The surface this nanobody covers is a mostly helical patch on an XRE family transcriptional regulator from Corynebacterium, where exposed leucines lie among charged side chains. Every structure and binding effect here is computed, not measured.

Target: MTVNEKRGGDSVSYAVKVKREQMNELRRLTRKNETEMAKTIGVSRGTYRRAMEGENVSAAFIAGASLGFQVPFDSLFYTVETATKQAA

Starting nanobody: EVQLVESGGGLVQPGGSLRLSCAASGYTLSGLSMGWYRQAPGKGREFVAAIRISGYTIYADSVKGRFTISRDNSKNTVYLQMNSLRAEDTAVYYCAAVLIRNYGGEYWGQGTQVTVSS

Folding the sequences together gives this model.
């Protein structure tokens, strides 16, 4: 999920990434493999794997994980500022 | 080496309650992620509840609202409060510890029998 915000005339984008260690903690505690984690979240296994490799995650991923595991956002995700000087 | 000993199992009527305990030795519980698992006759071991190293809890859908996992670091013990018990909750209950950091291992208790029968 990406949220945009203006800052001093430039556009600043925010993105969400997975806390890898915390997601792996959850996986090990629930005794799931990657396919089962992805199914619980409601994404493809490839999407899950890319998230675990550091790719930004969608709103659907965040909602699926939060509702599927009934855990707060902060326990699995963190926000980053994607400091983009707007070219377009 | 982490050793885990479960206790508190027994025979209980439907609708009753039990509290399971999992006493740990050889490691401080505050550094562990802990879970409860169960295995009914002829079935695989299934996840019941966990308490993460952060203190947040997670539950299987089948027990949510009825079971509560908690931790008492002063007694180095994790608990599973089981309320509104049903026949399908009958199983051997195991606690387990997961060491998340340093490619950590998994440690299991011996299990405690819970039987829900009228």
């Amino acid at each position: 999920m990406t949220v945009n915000e203006k800052r001093g005339g430039d556009s600043v984008s925010y993105a969400v990434k997975v806390k890898r260690e915390q997601m792996n903690e959850l996986r090990r505690l629930t005794r799931k493999n990657e396919t089962e984690m992805a199914k619980t979240i409601g994404v493809s296994r490839g999407t899950y794997r890319r998230a675990m490799e550091g790719e930004n995650v969608s709103a659907a991923f965040i909602a699926g994980a939060s509702l599927g595991f009934q855990v707060p956002f902060d326990s699995l995700f963190y926000t980053v500022e994607t400091a983009t000087k707007q070219a377009a | 080496e982490v050793q885990l000993v479960e206790s508190g199992g027994g025979l209980v009527q439907p609708g009753g309650s039990l509290r399971l305990s999992c006493a740990a030795s050889g490691y401080t519980l505050s550094g562990l992620s802990m879970g409860w698992y169960r295995q009914a006759p002829g079935k695989g071991r299934e996840f019941v509840a966990a308490i993460r190293i952060s203190g947040y809890t997670i539950y299987a859908d089948s027990v949510k609202g009825r079971f509560t996992i908690s931790r008492d670091n002063s007694k180095n013990t994790v608990y599973l409060q089981m309320n509104s018990l049903r026949a399908e909750d009958t199983a051997v209950y195991y606690c387990a510890a997961v060491l998340i950091r340093n490619y950590g291992g998994e440690y299991w208790g011996q299990g405690t029998q819970v039987t829900v029968s009228s």

Numbering is sequential along each chain, with no antibody scheme. The patch includes target E25, L26, R28 and L29 in helix, and R31 and V71 in loops. Each candidate makes substitutions in the running best, initially the starting nanobody.

## Candidate 1

Problem: Binder I53, in CDR2, hydrogen-bonds to target E25 through its backbone. Is I53R a good idea or a bad one?

Solution: Neither, really. Predicted binding holds steady. Arginine keeps the backbone bond but adds no salt bridge, perhaps because binder R52 already pairs with E25.

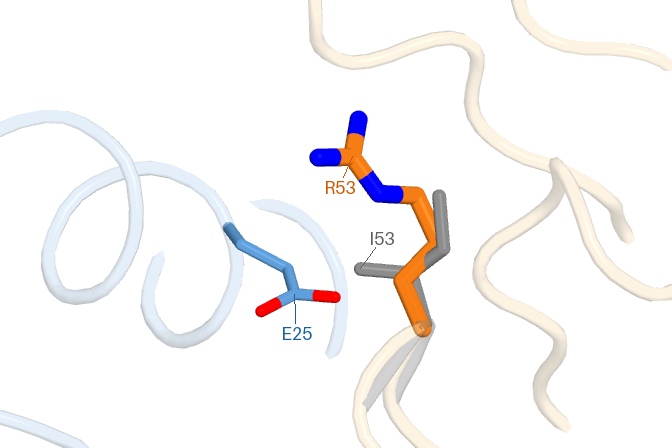
I53R beside target E25, with the old side chain gray, the new one orange and target residues blue. In every panel, a dashed line is a polar contact in that particular model; only those that persist from model to model count as bonds in the text.

## Candidate 2

Problem: S33 in CDR1 hydrogen-bonds to target E25 and lies against L29. T57 in CDR2 grazes target V71, and G104 in CDR3 grazes R28. If only improvements count, does S33G+T57N+G104E qualify?

Solution: It doesn't; predicted binding is flat. Glycine gives up serine's hydrogen bond, the other two stay peripheral, and binder I53 settles against E25. The serine appears dispensable here.

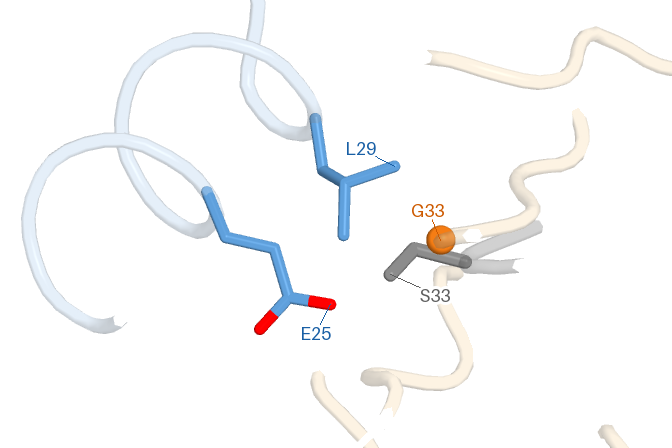
S33G with target E25 and L29.

## Candidate 3

Problem: S33 meets target E25 and L29, while R101 in CDR3 brushes E21. Does S33R+R101F improve on the running best?

Solution: No, predicted binding declines sharply, and no reliable complex emerges. Arginine may be too large for serine's spot, but the two effects cannot be separated.

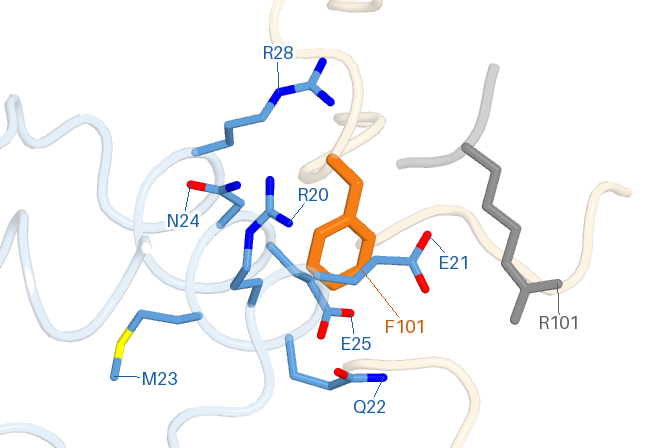
R101F laid onto the earlier design's pose, near target E21, E25 and R28.

## Candidate 4

Problem: I100 in CDR3 rests against target E21 and E25. Does I100V affect binding?

Solution: It doesn't appear to, in the prediction. The shorter valine keeps E25 and loses E21, suggesting that the latter contact matters little.

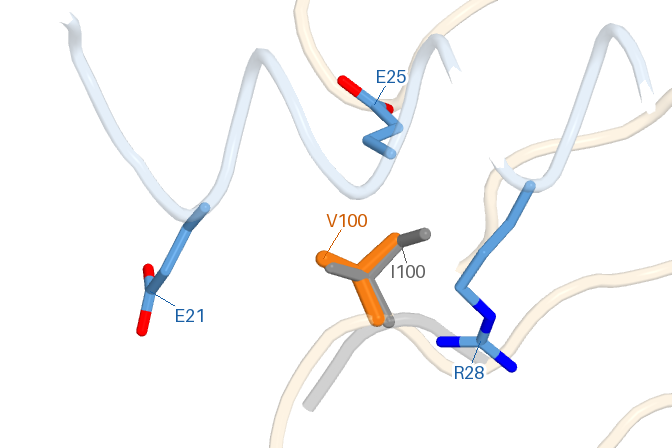
I100V with target E21, E25 and R28.

## Candidate 5

Problem: G35 in CDR1 skims target L29, and I58 in CDR2 contacts L26 and F69. Would G35L+I58V be preferred over the running best?

Solution: No, the reference is predicted to bind far better, and the variant has no dependable pose. Crowding is a plausible cause, since leucine needs much more room than glycine.

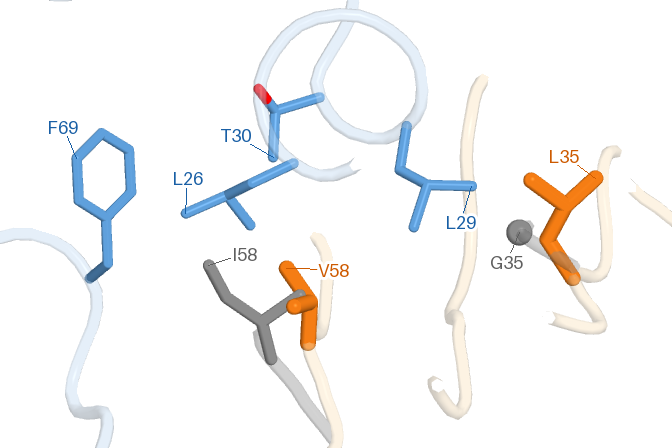
G35L and I58V with target L26, L29, T30 and F69.

## Candidate 6

Problem: R52 in CDR2 forms a salt bridge with target E25 and hydrogen-bonds to S75. I58 contacts target L26 and F69, and V98 in CDR3 meets R28 and L29. R52L+I58V+V98L: good idea or bad?

Solution: Good idea; predicted affinity rises, and this becomes the running best. L52 lies against target E25 and L29, V58 keeps L26, and L98 keeps R28 and L29. Arginine's polar contacts go, as does the backbone bond from binder L99 to target R28. Better hydrophobic cover of L29 may outweigh those losses, though no substitution can claim sole credit.

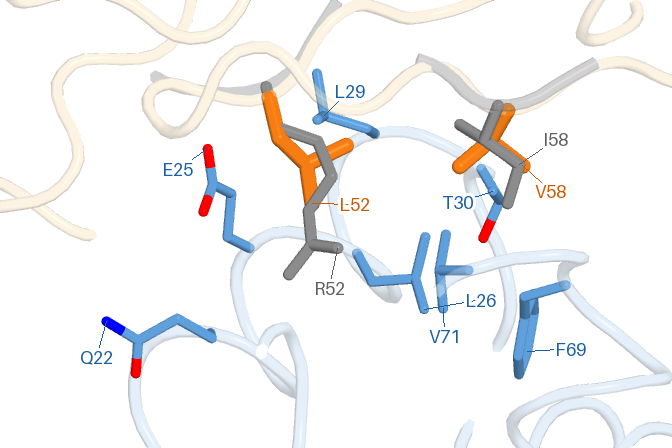
R52L and I58V with target E25, L26, L29 and F69.

## Candidate 7

Problem: In CDR2, A50 sits against target L29 and I51 just reaches it, while I100 contacts E25. Does A50L+I51G+I100F qualify as an improvement?

Solution: It doesn't; predicted binding falls steeply, with no trustworthy pose. Leucine might crowd L29, glycine might loosen the strand, or phenylalanine might not fit.

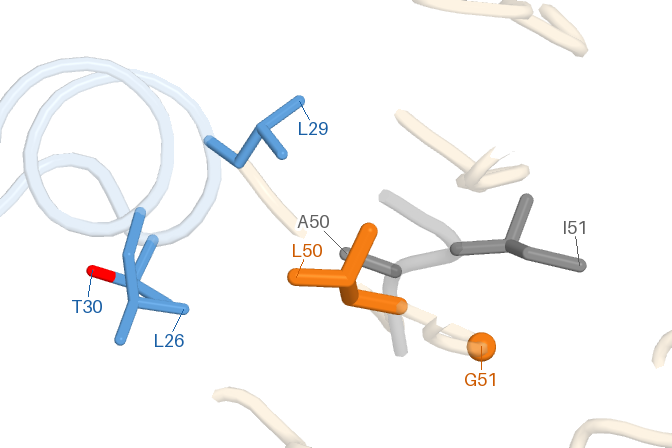
A50L and I51G with target L26, L29 and T30.

## Candidate 8

Problem: L98 lies across target R28 and L29. Compared with the running best, does L98E improve binding?

Solution: No, predicted binding declines. Glutamate forms a salt bridge with R28 but lets go of L29, and binder I100 loses E25. An exposed ion pair, competing with water, probably cannot repay the lost hydrophobic contact.

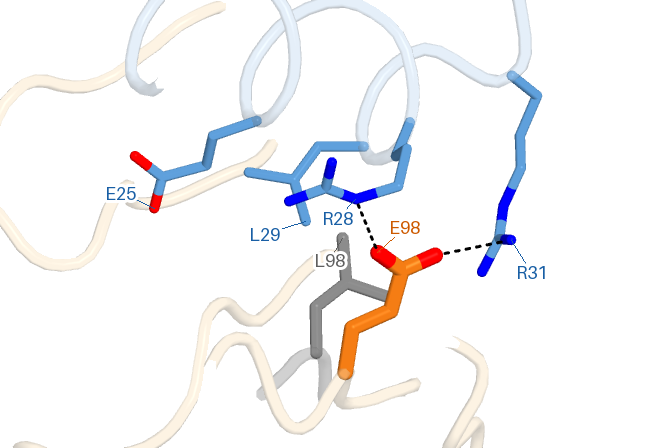
L98E with target E25, R28, L29 and R31.

## Candidate 9

Problem: S33 hydrogen-bonds to target E25 and touches L29, and I53 holds E25 through its backbone. Does S33G+I53R affect binding?

Solution: It seems to: predicted binding improves, making this the running best. G33 has little contact, while R53 keeps the backbone bond, lies along E25 and forms a salt bridge with it. Both substitutions appeared in neutral candidates earlier. Removing binder R52 and S33 may have opened access to E25, though the bridge need not be the cause of the gain.

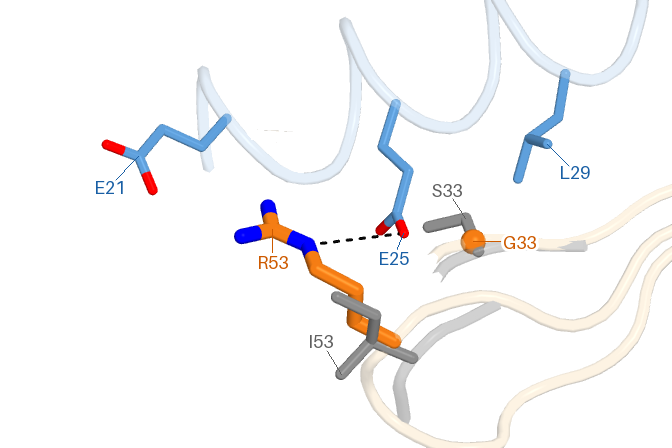
S33G and I53R with target E21, E25 and L29.

## Candidate 10

Problem: G33 and G35 both skim target L29, G33 also skims E25, and R53 pairs with E25. Would G33E+G35P+R53K be preferred?

Solution: No, the running best is predicted to bind much better. E33 pairs with target R28 but sits near the negative E25, while K53 loses the salt bridge and nears the positive R28. P35 touches target L29, but binder Y37 and L52 lose it. Repulsion and disturbed packing probably both contribute.

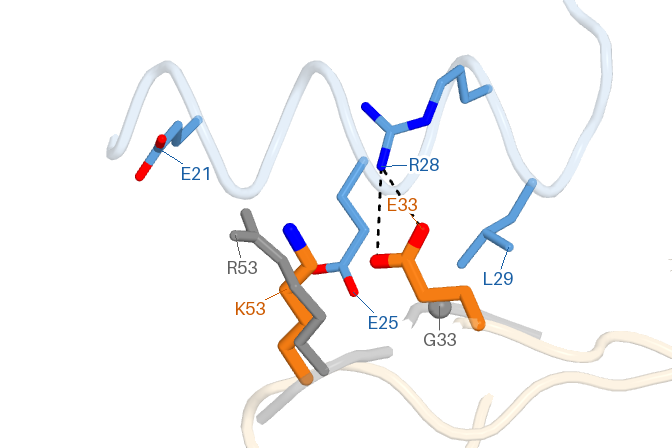
G33E and R53K with target E21, E25, R28 and L29.

## Candidate 11

Problem: V58 rests on target L26, and G104 grazes R28. Is V58F+G104Y a good idea?

Solution: Bad idea; predicted binding drops heavily. F58 reaches target L26 and V71, and Y104 finds no lasting contact. These contacts alone don't explain the loss.

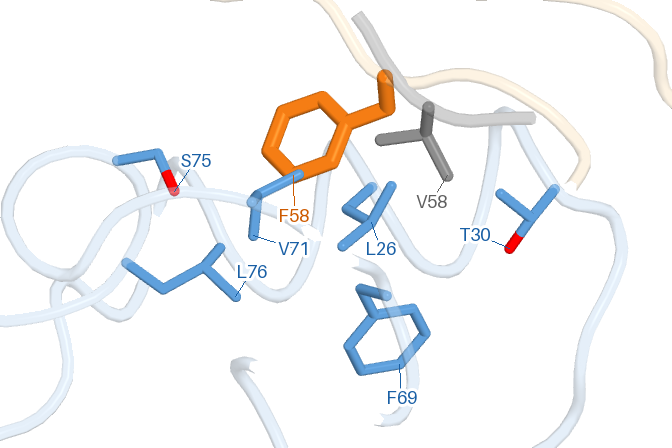
V58F with target L26, F69 and V71.

## Candidate 12

Problem: M34 in CDR1 brushes target L29, R53 pairs with E25, and Y56 in CDR2 lies against P72 and S75. Does M34Q+R53Q+Y56F make the cut?

Solution: It doesn't; predicted binding is flat. Q34 stays marginal, F56 keeps tyrosine's contacts, and Q53 retains only the backbone bond. Binder G33 and I100 gain backbone bonds to target E25 and R28 respectively, and binder W108 meets R31. These may offset the lost salt bridge, which appears replaceable.

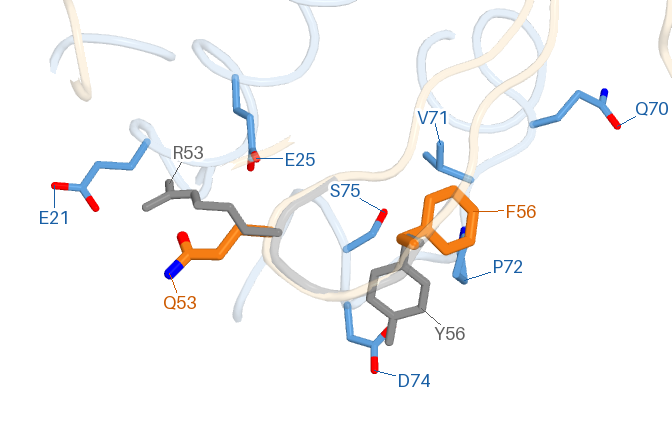
R53Q and Y56F with target E25, P72 and S75.

## Candidate 13

Problem: L52 covers target E25 and L29, and Y56 meets P72 and S75. Does L52N+Y56N improve on the running best?

Solution: No, predicted binding declines severely, and no credible pose is found. Short, polar asparagines probably cover this surface poorly, though either could be responsible.

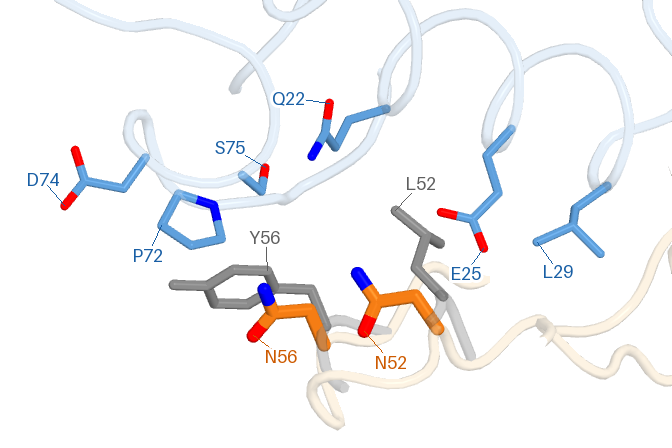
L52N and Y56N laid onto the earlier design's pose, near target E25, L29, P72 and S75.

## Candidate 14

Problem: V58 contacts target L26. Does V58F on its own affect binding?

Solution: It seems to: predicted binding weakens. The ring reaches target L26, F69 and V71, and binder framework residue K64 gains a hydrogen bond to Q70. Despite the added contacts, a bulky ring may fit less comfortably than valine or isoleucine.

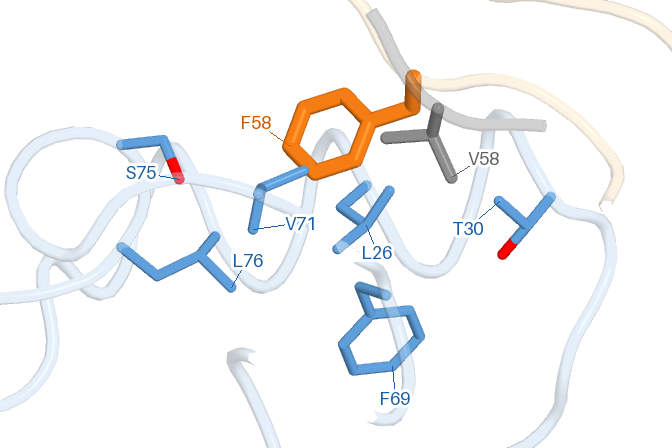
V58F with target L26, F69 and V71.

## Candidate 15

Problem: I51 grazes target L29, L52 covers E25 and L29, and G104 skims R28. Would I51L+L52I+G104R be preferred?

Solution: No, the reference is predicted to bind better. I52 keeps L29 but loses E25, L51 stays peripheral, R104 finds no stable partner, and binder W108 gains target R31. Isoleucine's different branching may matter, but it is not tested alone.

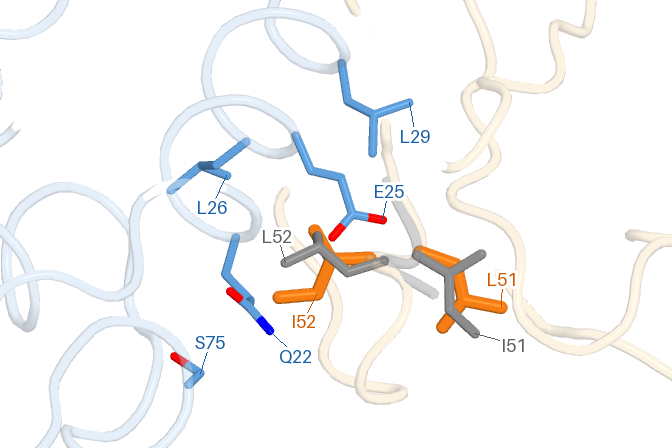
I51L and L52I with target E25, L26 and L29.

## Candidate 16

Problem: I51 brushes target L29, R53 pairs with E25, and L98 spans R28 and L29. I51F+R53H+L98W: good idea or bad?

Solution: Bad idea; predicted binding plunges. H53 and W98 both hydrogen-bond to target E25, F51 grazes it, and binder R101 pairs with E21. W98 keeps L29 but leaves R28. The new rings may distort the fit, though the contacts give no clear explanation.

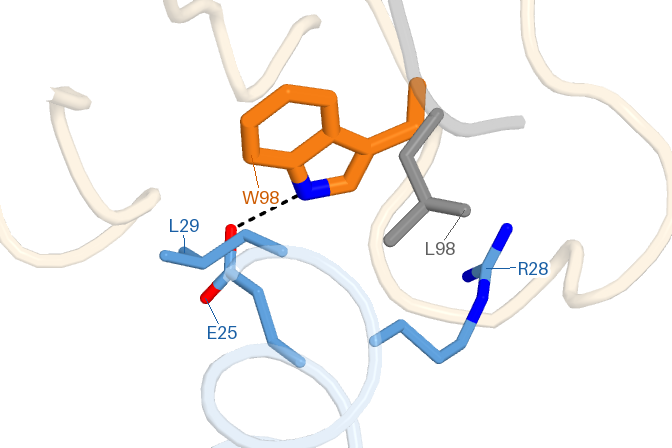
L98W with target E25, R28 and L29.

## Candidate 17

Problem: In the running best, I100 has no persistent target contact. Does I100V qualify as an improvement now?

Solution: It doesn't; predicted binding is flat. Valine also stays clear of the target, so the missing methyl group probably costs little. Binder W108 picks up target R31 to no evident benefit.

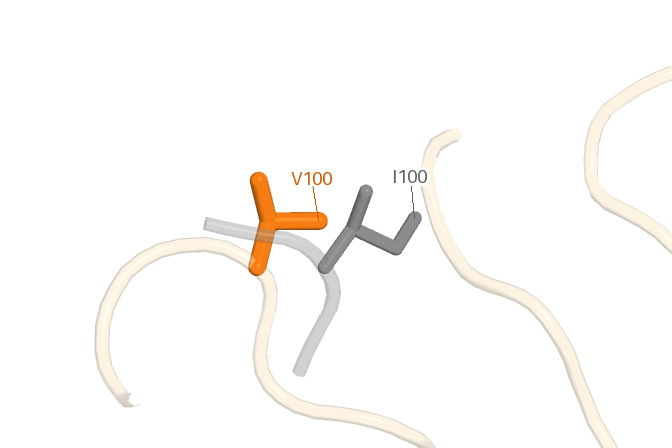
I100V, with no target residue close enough to be drawn.

## Candidate 18

Problem: Y56 lies against target P72 and S75. Compared with the running best, does Y56T improve binding?

Solution: Yes, predicted binding improves, and Y56T is carried forward. Threonine keeps S75 and trades P72 for V71. Its compact, branched shape may nestle against that valine better than a ring does. Smallness alone may not suffice, since the candidate with asparagine here fared poorly, albeit alongside L52N.

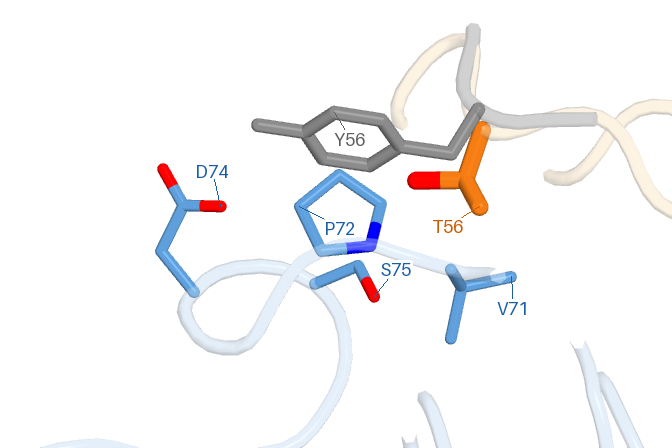
Y56T with target V71, P72 and S75.

## Candidate 19

Problem: In CDR3, N102 has no regular target contact and G104 skims target R28. Does N102A+G104Y affect binding?

Solution: It doesn't appear to, in the prediction. A102 only grazes R28 and Y104 makes no lasting contact, so both seem peripheral here.

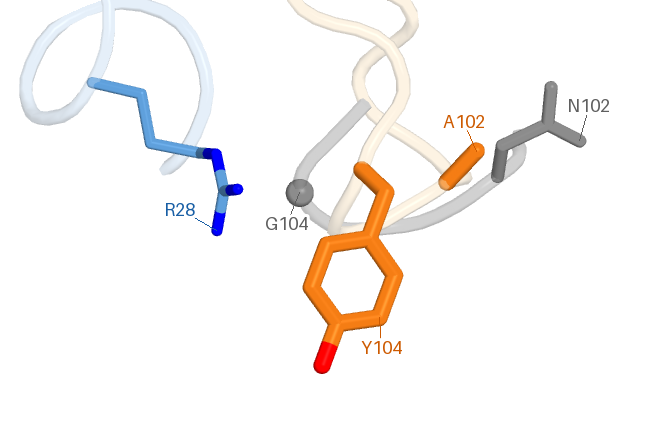
N102A and G104Y near target R28.

## What this target wants

The overall best is candidate 18, which carries S33G+R52L+I53R+Y56T+I58V+V98L. It is predicted to bind far better than the start, with a confidently modelled interface.

Final nanobody: EVQLVESGGGLVQPGGSLRLSCAASGYTLSGLGMGWYRQAPGKGREFVAAILRSGTTVYADSVKGRFTISRDNSKNTVYLQMNSLRAEDTAVYYCAALLIRNYGGEYWGQGTQVTVSS

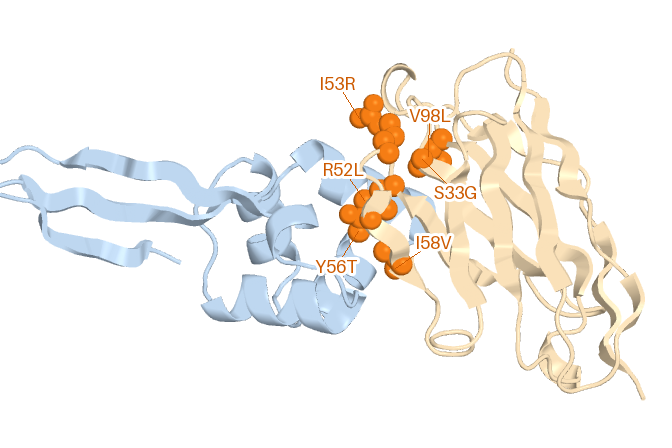
The final complex, with the target pale blue, the binder pale orange and side chains that differ from the start as orange spheres.

The predictions favor a close hydrophobic collar around target L29, made of binder Y37, F47, A50, L52 and L98. Leucine suits 52 and 98, while valine at 58 covers target L26 and threonine at 56 meets V71 and S75. Framework residues Y37 and F47 are never varied, so their importance is inferred from contacts.

Charges are favored around that collar. In the final model, binder R53 pairs with target E21 and E25, and binder E106 with target R31. Position 53 keeps its backbone bond to E25 with every side chain tried, and glutamine is tolerated in combination. Binder positions 100 and 102 accept modest trimming.

The predictions argue most directly against glutamate at 98 and phenylalanine at 58. Evidence from combined substitutions also favors keeping 33, 35 and 50 small, avoiding asparagine at 52 and 56, and keeping like charges away from target E25 and R28.